# Side-chain swaps in a minibinder against a PIN-family toxin

An arginine stands out in this binding site, a long, positively charged side chain on a surface made largely of leucines and alanines. The target is the PIN-family toxin component of a toxin-antitoxin system from the Terrabacteria group, possibly one domain of a larger protein, and the binder has 63 residues. All structures and binding changes described here are computational predictions rather than observations.

Target sequence: MRVLIDTNILISALLFPSSVPARALLRAVSEDELVLCDQNIAELREVLRRKAPARLPAAEALLAELSYELIPAVVNTQKTIRDEKDQPILNAAVLYEVDAVVTGDKDFLSLGLARPRCLTAAQYLRKEW

Starting binder: SKQAIRVEGILERAQISSVYDARIERYAPGESDRGIRRELEREKAAALRALEEEVEELLRAAQ

Predicted starting complex, target first:
Amino acid sequence: MRVLIDTNILISALLFPSSVPARALLRAVSEDELVLCDQNIAELREVLRRKAPARLPAAEALLAELSYELIPAVVNTQKTIRDEKDQPILNAAVLYEVDAVVTGDKDFLSLGLARPRCLTAAQYLRKEW
Amino acid sequence: SKQAIRVEGILERAQISSVYDARIERYAPGESDRGIRRELEREKAAALRALEEEVEELLRAAQ
Repeated sequence: MRVLIDTNILISALLFPSSVPARALLRAVSEDELVLCDQNIAELREVLRRKAPARLPAAEALLAELSYELIPAVVNTQKTIRDEKDQPILNAAVLYEVDAVVTGDKDFLSLGLARPRCLTAAQYLRKEW
Repeated sequence: SKQAIRVEGILERAQISSVYDARIERYAPGESDRGIRRELEREKAAALRALEEEVEELLRAAQ
């Protein structure tokens, strides 16, 4: 399964390595095909630079170690998600045929799409998704 | 998987450093607290070495 990990999952894993988001990341690495969007990586760096700069070396080490497919955010004029900043990530997931998006974002979780399936970290860790 | 072991090690290293750095920050760098800060630095280094050894052992076992 090709699984896109959203920025908030990466941040939670870096801040709380025993957390549910951290376990979701480890599952994606070991059991699935990890996908990251360039916009999510940029957001990760920017958020850490402002809010937790001491964690930036860990984030760069993580990105260097991860084996993932990098997909570009896709800008278009059709809006299907309330938060316009997230639309390019959703567009990329649809265009590049991502099977699941693991996120804490309610805008993604409420879409009801068959593909990608939008899941919380806890839902992703269950075998019922 | 070896990648999952390395990823978990990266996350744990960052957490250990953060926990000890927060403890160290609670003590002023003045003379009366210098011994406590040095002890915490030694504990941090020992914890990080222990993590490295655990990661290395897991990597050997994972094949």

The binder meets the target with its first helix. Binder Gln3 and Arg6 lie near the target's Val29 and Glu65, while Val7, Glu8, Ile10 and Leu11 cover a hydrophobic patch that includes target Leu14, Leu26 and Leu62. Further along, binder Glu12 and Gln15 touch the target's Pro17, and Gln15 and Ser18 hydrogen-bond to its arginine, Arg55. Each candidate is compared with the working design, the best so far.

## L11E and A14I

For L11E with A14I, the predicted outcome is a large loss of affinity. The candidate cannot be placed reliably on the target. Binder Leu11 normally rests against target Ala13, Leu14 and Pro17, where burying a charge is probably costly. Isoleucine may also crowd the spot where binder Ala14 grazes target Arg55 and Ala58. Neither swap is kept.

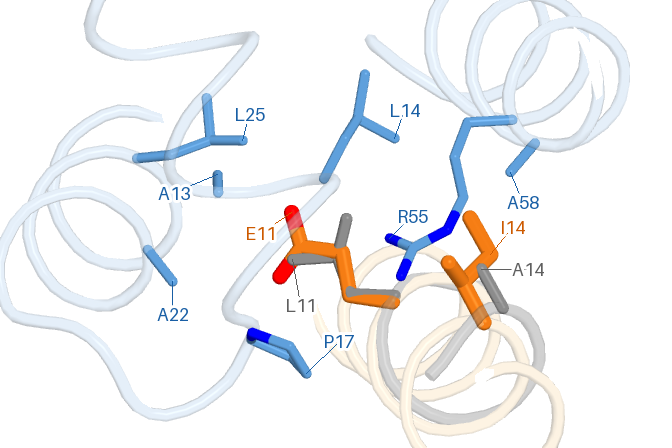
L11E and A14I, laid onto the earlier design's pose near target Leu14, Pro17 and Arg55, with old side chains gray, new ones orange and target residues blue. Dashes in these pictures mark polar contacts in a single prediction; the text goes by what most predictions agree on, which may be fewer bonds.

## Q3H and Q15L

The Q3H and Q15L pair is classed as affinity-reducing in the prediction. Binder His3 hydrogen-bonds to target Glu65, but gives up the glutamine's backbone bond there and its contact with Val29. The binder's new Leu15 still covers target Pro17 but cannot hydrogen-bond to Arg55. Either loss could matter, and both swaps are dropped.

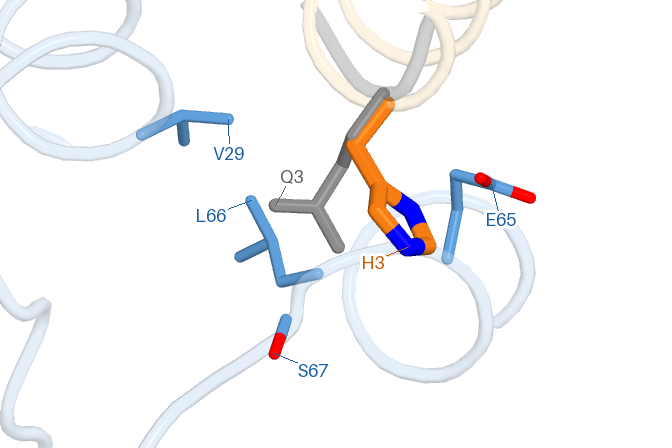
Q3H beside target Val29, Glu65, Leu66 and Ser67.

## E12K and A14G

With E12K and A14G, the binder is predicted to bind the target better. Binder Lys12 only brushes target Pro17, and Gly14, like the alanine, scarcely reaches target Arg55 and Ala58. The gains appear elsewhere: binder Ser1 meets target Ser30, Gln3 hydrogen-bonds to target Ser67, and binder Ser18 settles against Arg55. Removing a methyl group may let the helix sit closer, although the charge reversal could also contribute. Both swaps enter the working design.

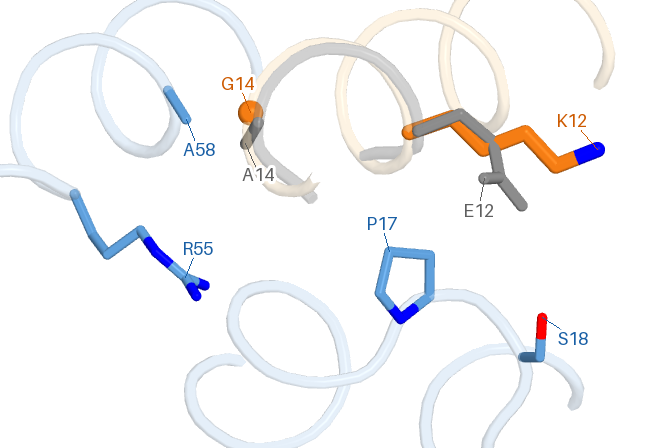
A14G and E12K near target Pro17, Arg55 and Ala58.

## S1A and Q15Y

Incorporating S1A and Q15Y is expected to leave affinity about the same. Binder Ala1 loses the contact with target Ser30, while Tyr15 lies against target Pro17 as glutamine did, and binder Lys12 now joins it. Position 15 seems to have room for a ring, but neither swap is adopted.

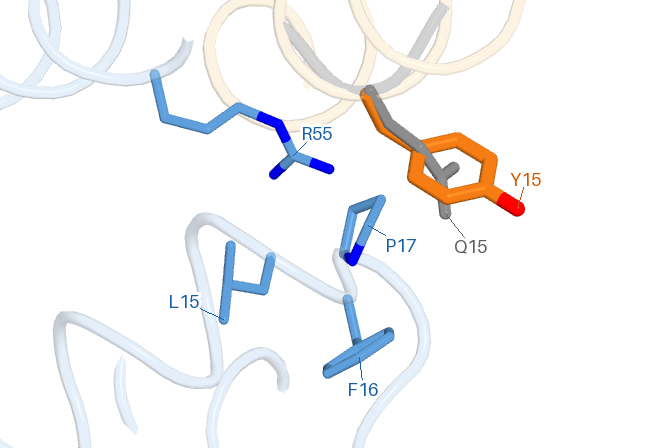
Q15Y with target Leu15, Phe16, Pro17 and Arg55.

## Q3H and L11M

Q3H with L11M gives a predicted loss of affinity. Binder His3 keeps hydrogen bonds to target Glu65 and Ser67, in altered form, while Ser1 leaves target Ser30. Binder Met11 reaches target Leu26 but abandons Leu14 and Leu62, suggesting that branched leucine fills this hollow better. Histidine may share the cost, and the candidate is set aside.

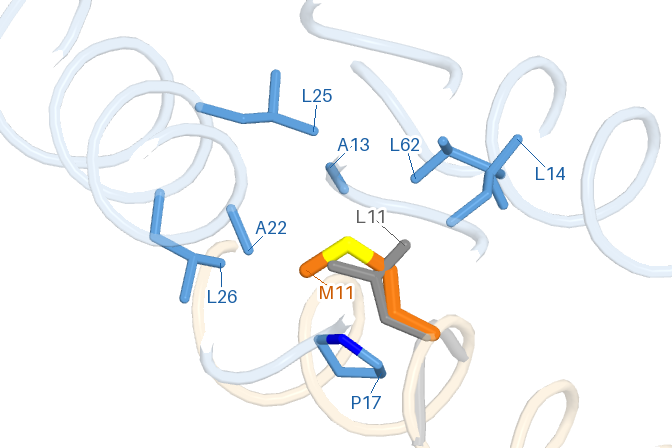
L11M among target Ala13, Leu14, Pro17, Leu26 and Leu62.

## V7I and L11Y

V7I with L11Y is computed to be strongly affinity-reducing. No dependable bound arrangement emerges. Both swaps enlarge side chains already seated on the hydrophobic patch, binder Val7 on target Leu26, Leu62 and Leu66, and binder Leu11 beside it. Overfilling is a plausible cause, and the working design stands.

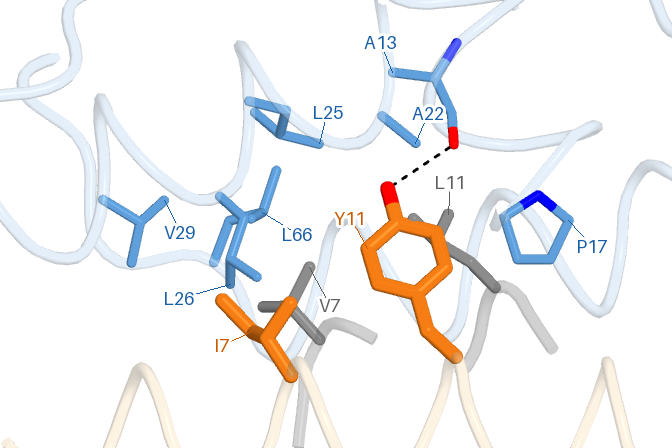
L11Y and V7I near target Ala13, Pro17, Leu26 and Leu66.

## E8M and G14E

The E8M and G14E candidate is predicted to bind worse. Binder Met8 retains the contact with target Leu26, and Glu14 touches target Ala58 and forms a salt bridge with Arg55. However, binder Ser18 no longer rests against Arg55, and Gln3 loses its bond to target Ser67. Both contacts arrived alongside Gly14, so a side chain here may cost more than a salt bridge repays. The swaps are discarded.

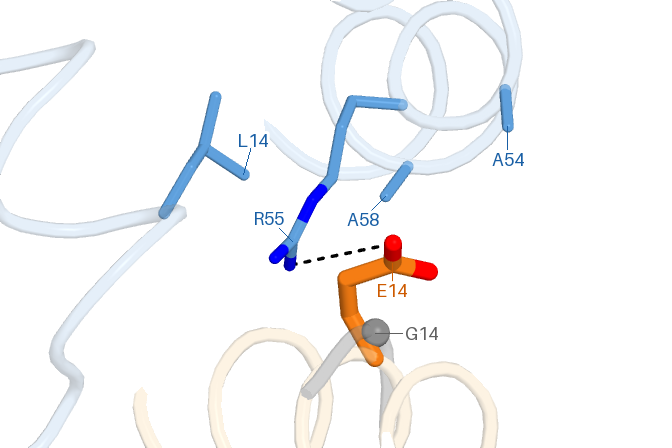
G14E beside target Leu14, Ala54, Arg55 and Ala58.

## Q3F and R6L

Introducing Q3F and R6L is expected to reduce affinity sharply. The prediction finds no convincing complex. Phenylalanine cannot make binder Gln3's hydrogen bonds to target Glu65 and Ser67, and leucine removes the positive charge that binder Arg6 holds beside Glu65. This edge of the site probably suits polar partners, and both original residues stay.

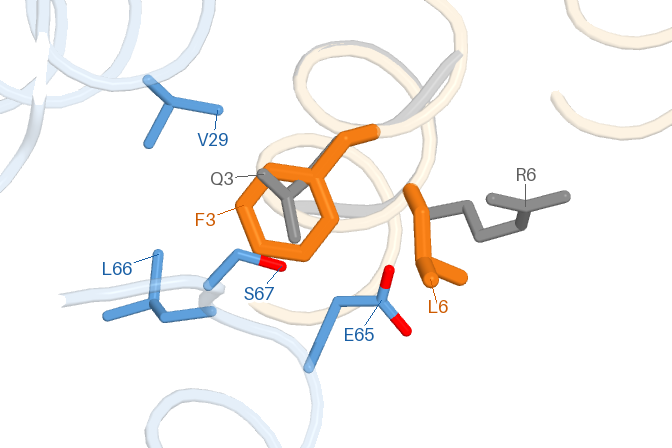
Q3F and R6L, laid onto the earlier design's pose, near target Val29, Glu65 and Ser67.

## Q15H and S18A

For Q15H with S18A, the prediction is a gain of affinity. Binder His15 keeps the contact with target Pro17 and adds hydrogen bonds to Arg55 and the backbone of target Leu15. Its ring can both donate and accept a hydrogen bond, which suits these partners. Binder Ala18 gives up serine's bond to Arg55 but stays against it, and alanine generally favors a helix. The two contributions cannot be separated, and both swaps join the working design.

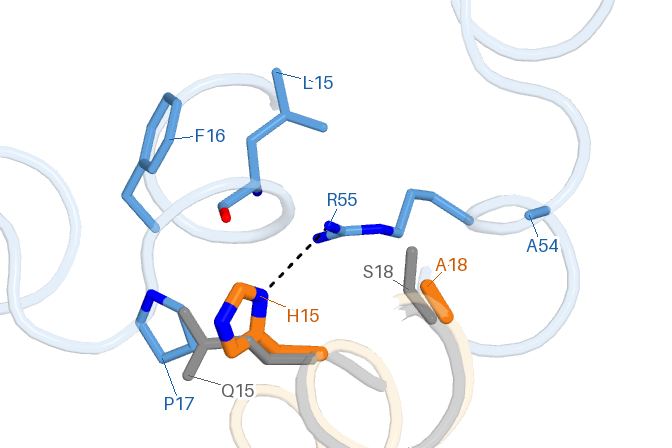
Q15H and S18A with target Leu15, Pro17 and Arg55.

## P29G and E39R

P29G with E39R is classed as roughly affinity-neutral in the prediction. These binder positions lie in a loop and the second helix, and neither has a lasting target contact before or after. The swaps are not retained.

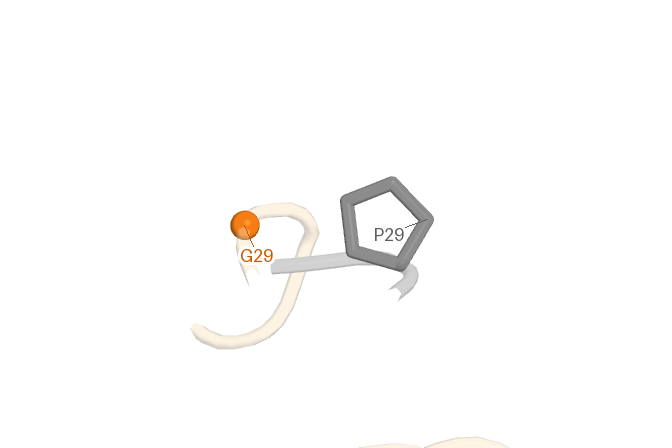
P29G, with the old binder laid onto the new pose and no target residue close enough to draw.

## G14S and A18E

With G14S and A18E, the binder is modelled as binding worse. Binder Ser14 remains at the margin of target Arg55 and Ala58, and Glu18 lies against Arg55 without forming a salt bridge. Binder His15 loses its hydrogen bond to that arginine, so larger neighbors may disturb the pairing. Gly14 and Ala18 remain.

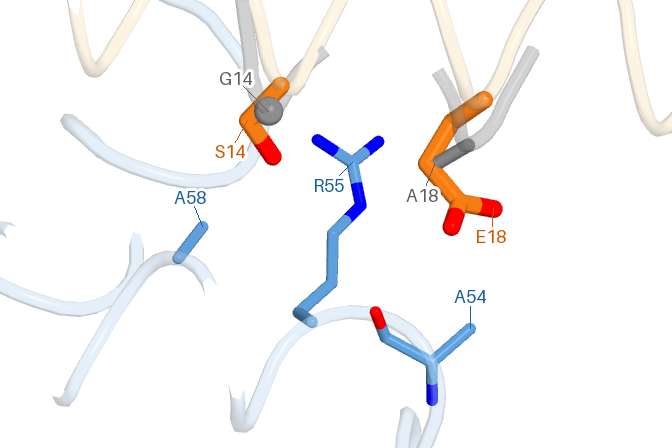
A18E and G14S near target Ala54, Arg55 and Ala58.

## I10Y and H15R

Incorporating I10Y and H15R is predicted to lower affinity greatly. Binder Tyr10 leaves target Ala61 and Glu65 for Ala58, Ala59 and Leu14, hydrogen-bonding to the backbone of the last. Binder Leu11 loses target Ala13 and Leu14, perhaps displaced by the ring, and Gln3 loses its bond to target Glu65. Binder Arg15 bonds to the backbone of target Pro17, but forfeits histidine's bonds and brings a like charge near Arg55. The candidate is dropped.

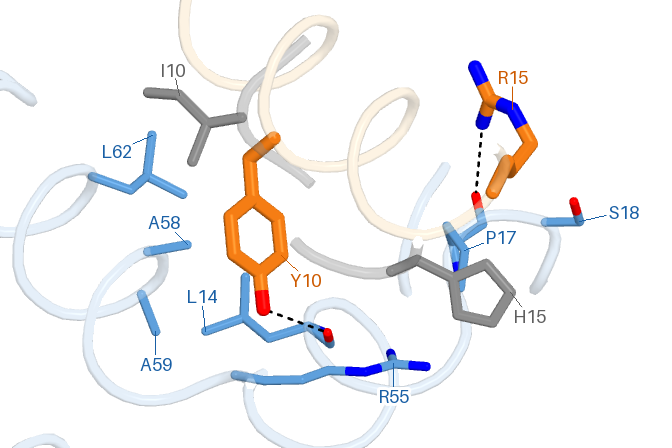
I10Y and H15R among target Leu14, Pro17, Arg55, Ala58 and Leu62.

## V7L and E8R

The predicted outcome of V7L with E8R is weaker binding. Binder Leu7 keeps target Leu26 and Leu66 and adds Val29 and Glu65, while Arg8 touches Leu26 as glutamate did. The contacts do not explain the decline, and neither swap is kept.

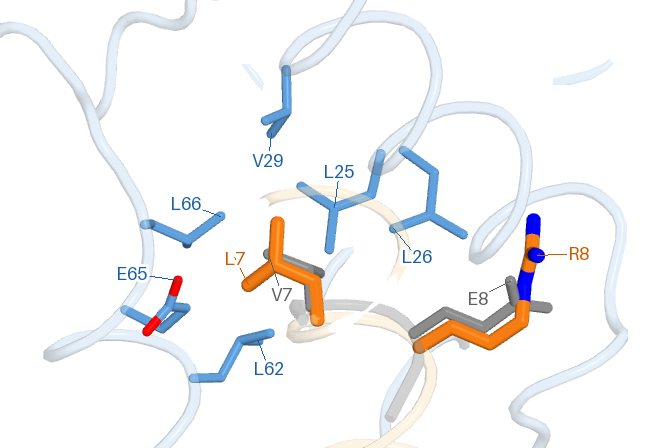
V7L and E8R beside target Leu26, Val29, Glu65 and Leu66.

## Q3R and V7F

Q3R with V7F is predicted to be severely affinity-reducing. The binder no longer docks with any certainty. Phenylalanine may be too large for binder Val7's place against target Leu26 and Leu66, while arginine may disrupt Gln3's bond to the target Glu65 backbone. The working design is unchanged.

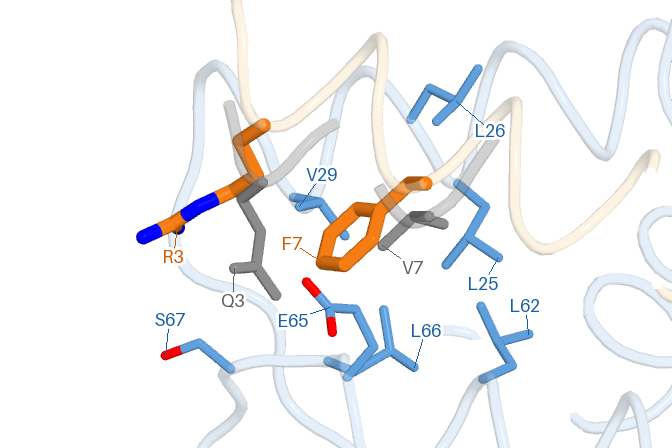
V7F and Q3R near target Leu26, Val29, Glu65 and Leu66.

## Q3R and V7P

The Q3R and V7P candidate is expected to bind about as well as the working design. Binder Arg3 hydrogen-bonds to the backbone of target Val29 and Ser30. Binder Pro7 touches target Glu65 and Leu66, leaving Ala4 to cover target Leu26. Only position 7 differs from the previous candidate, which implicates phenylalanine in that result. These swaps are not carried forward.

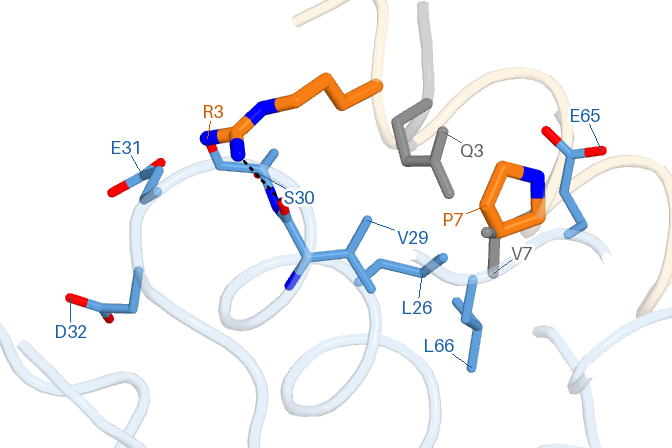
V7P and Q3R with target Leu26, Val29, Ser30, Glu65 and Leu66.

## L11A and G14F

Introducing L11A and G14F brings a steep fall in predicted affinity. Binder Ala11 hardly reaches the hollow that leucine filled, while Phe14 spreads over target Leu14, Leu15, Arg55 and Ala58. Binder Asp21 gains a salt bridge with Arg55, but His15 loses its bond to it and Ala18 its contact. Bulk at position 14 appears a poor substitute for bulk at 11, and both swaps are discarded.

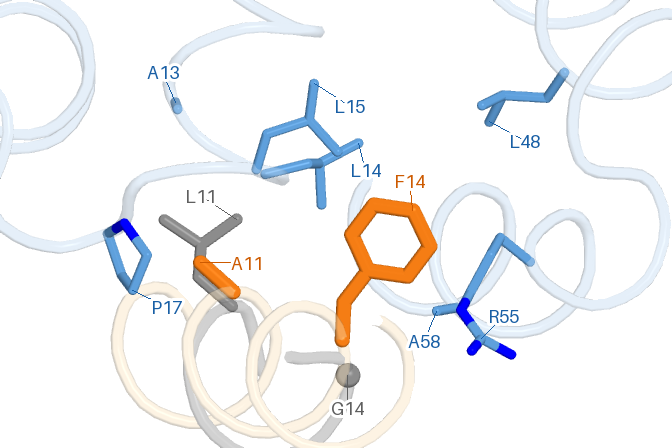
L11A and G14F among target Ala13, Leu14, Pro17, Arg55 and Ala58.

## R6Y and H15L

For R6Y with H15L, the predicted outcome is a large loss of affinity. Binder Tyr6 still touches target Glu65, but without a complementary charge. Leucine at binder position 15 retains target Pro17 and loses the hydrogen bonds to target Leu15 and Arg55. Nonpolar contact alone seems insufficient, and the pair is set aside.

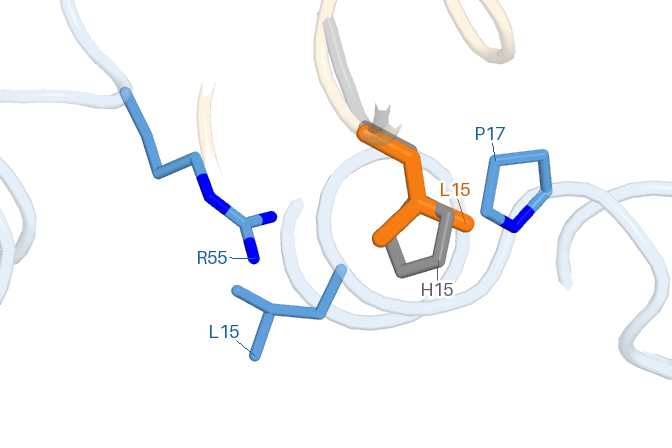
H15L beside target Leu15, Pro17 and Arg55.

## E8R and A18Q

The prediction classes E8R with A18Q as affinity-reducing. Binder Arg8 stays on target Leu26, and Gln18 even adds a hydrogen bond to target Arg55, so the contacts offer no explanation. Both candidates containing E8R lose ground, which casts suspicion on that swap without isolating it. Neither change is adopted.

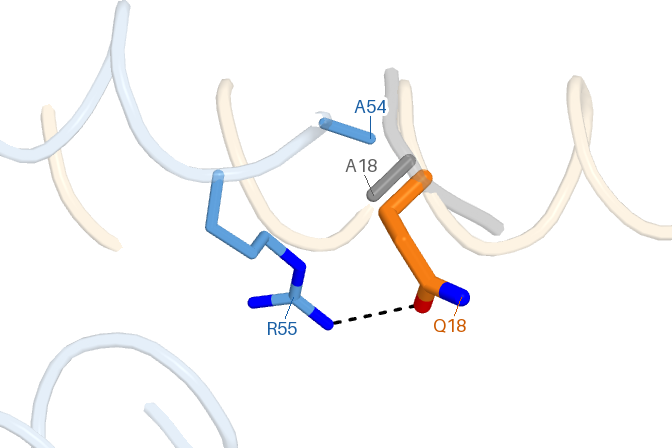
A18Q next to target Ala54 and Arg55.

## V7K and G14Y

With V7K and G14Y, the binder is predicted to bind far worse. Its position on the target shifts. Binder Lys7 leaves target Leu26 and Leu66 to bond with the Val29 backbone, and Tyr14 reaches in among target Leu14, Ala58, Ala59 and Leu62. Binder Arg13 gains a salt bridge with target Glu65, but Gln3 and Arg6 lose their hold on it. The charge and the ring probably both disturb the helix's seating, and the working design stands.

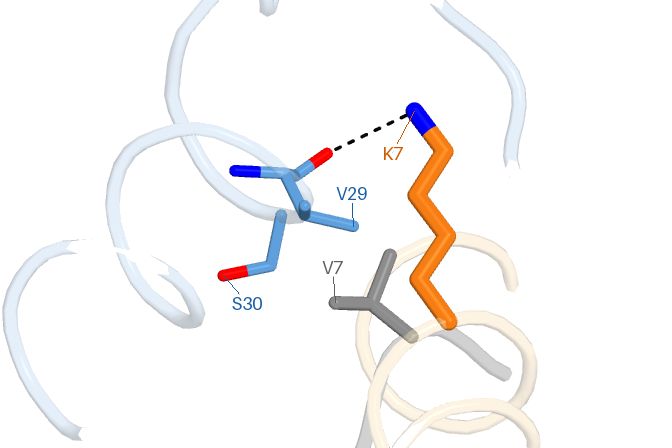
V7K near target Val29 and Ser30, with the old binder laid onto the new pose.

## The final design

The best design overall carries E12K, A14G, Q15H and S18A. It is predicted to bind far better than the starting binder, through a confidently modelled interface.

Final binder: SKQAIRVEGILKRGHISAVYDARIERYAPGESDRGIRRELEREKAAALRALEEEVEELLRAAQ

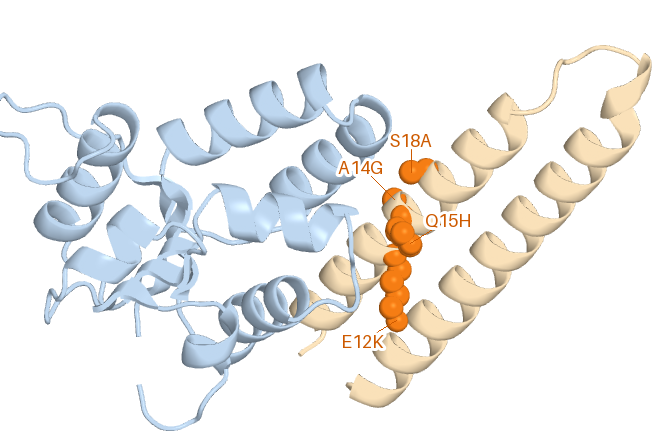
The whole final complex, with the target pale blue, the binder pale orange and side chains that differ from the start as orange spheres.

## What the target asks of a binder

Because every candidate changes two residues, these preferences are inferences. At the center, the predictions favor moderately sized aliphatic side chains: binder Val7 on target Leu26 and Leu66, Ile10 on target Ala61 and Leu62, and Leu11 among target Ala13, Leu14, Pro17 and Leu62. Aromatic rings at any of these positions, or a charge at 7 or 11, accompany large predicted losses.

Near the target's Glu65, the predictions favor polar partners, binder Gln3 and Arg6, although Arg3 is tolerated alongside Pro7. Binder Glu8 and Lys12 flank the center, touching target Leu26 and Pro17 respectively.

Around the target's Arg55, the favored arrangement is a histidine at binder position 15, lying on target Pro17 and hydrogen-bonding to Arg55 and the target Leu15 backbone, with glycine at 14 and alanine at 18 leaving it room. Leucine or arginine at 15 and larger residues at 14 or 18 are best avoided, since even a new salt bridge or hydrogen bond to Arg55 can come with weaker predicted binding.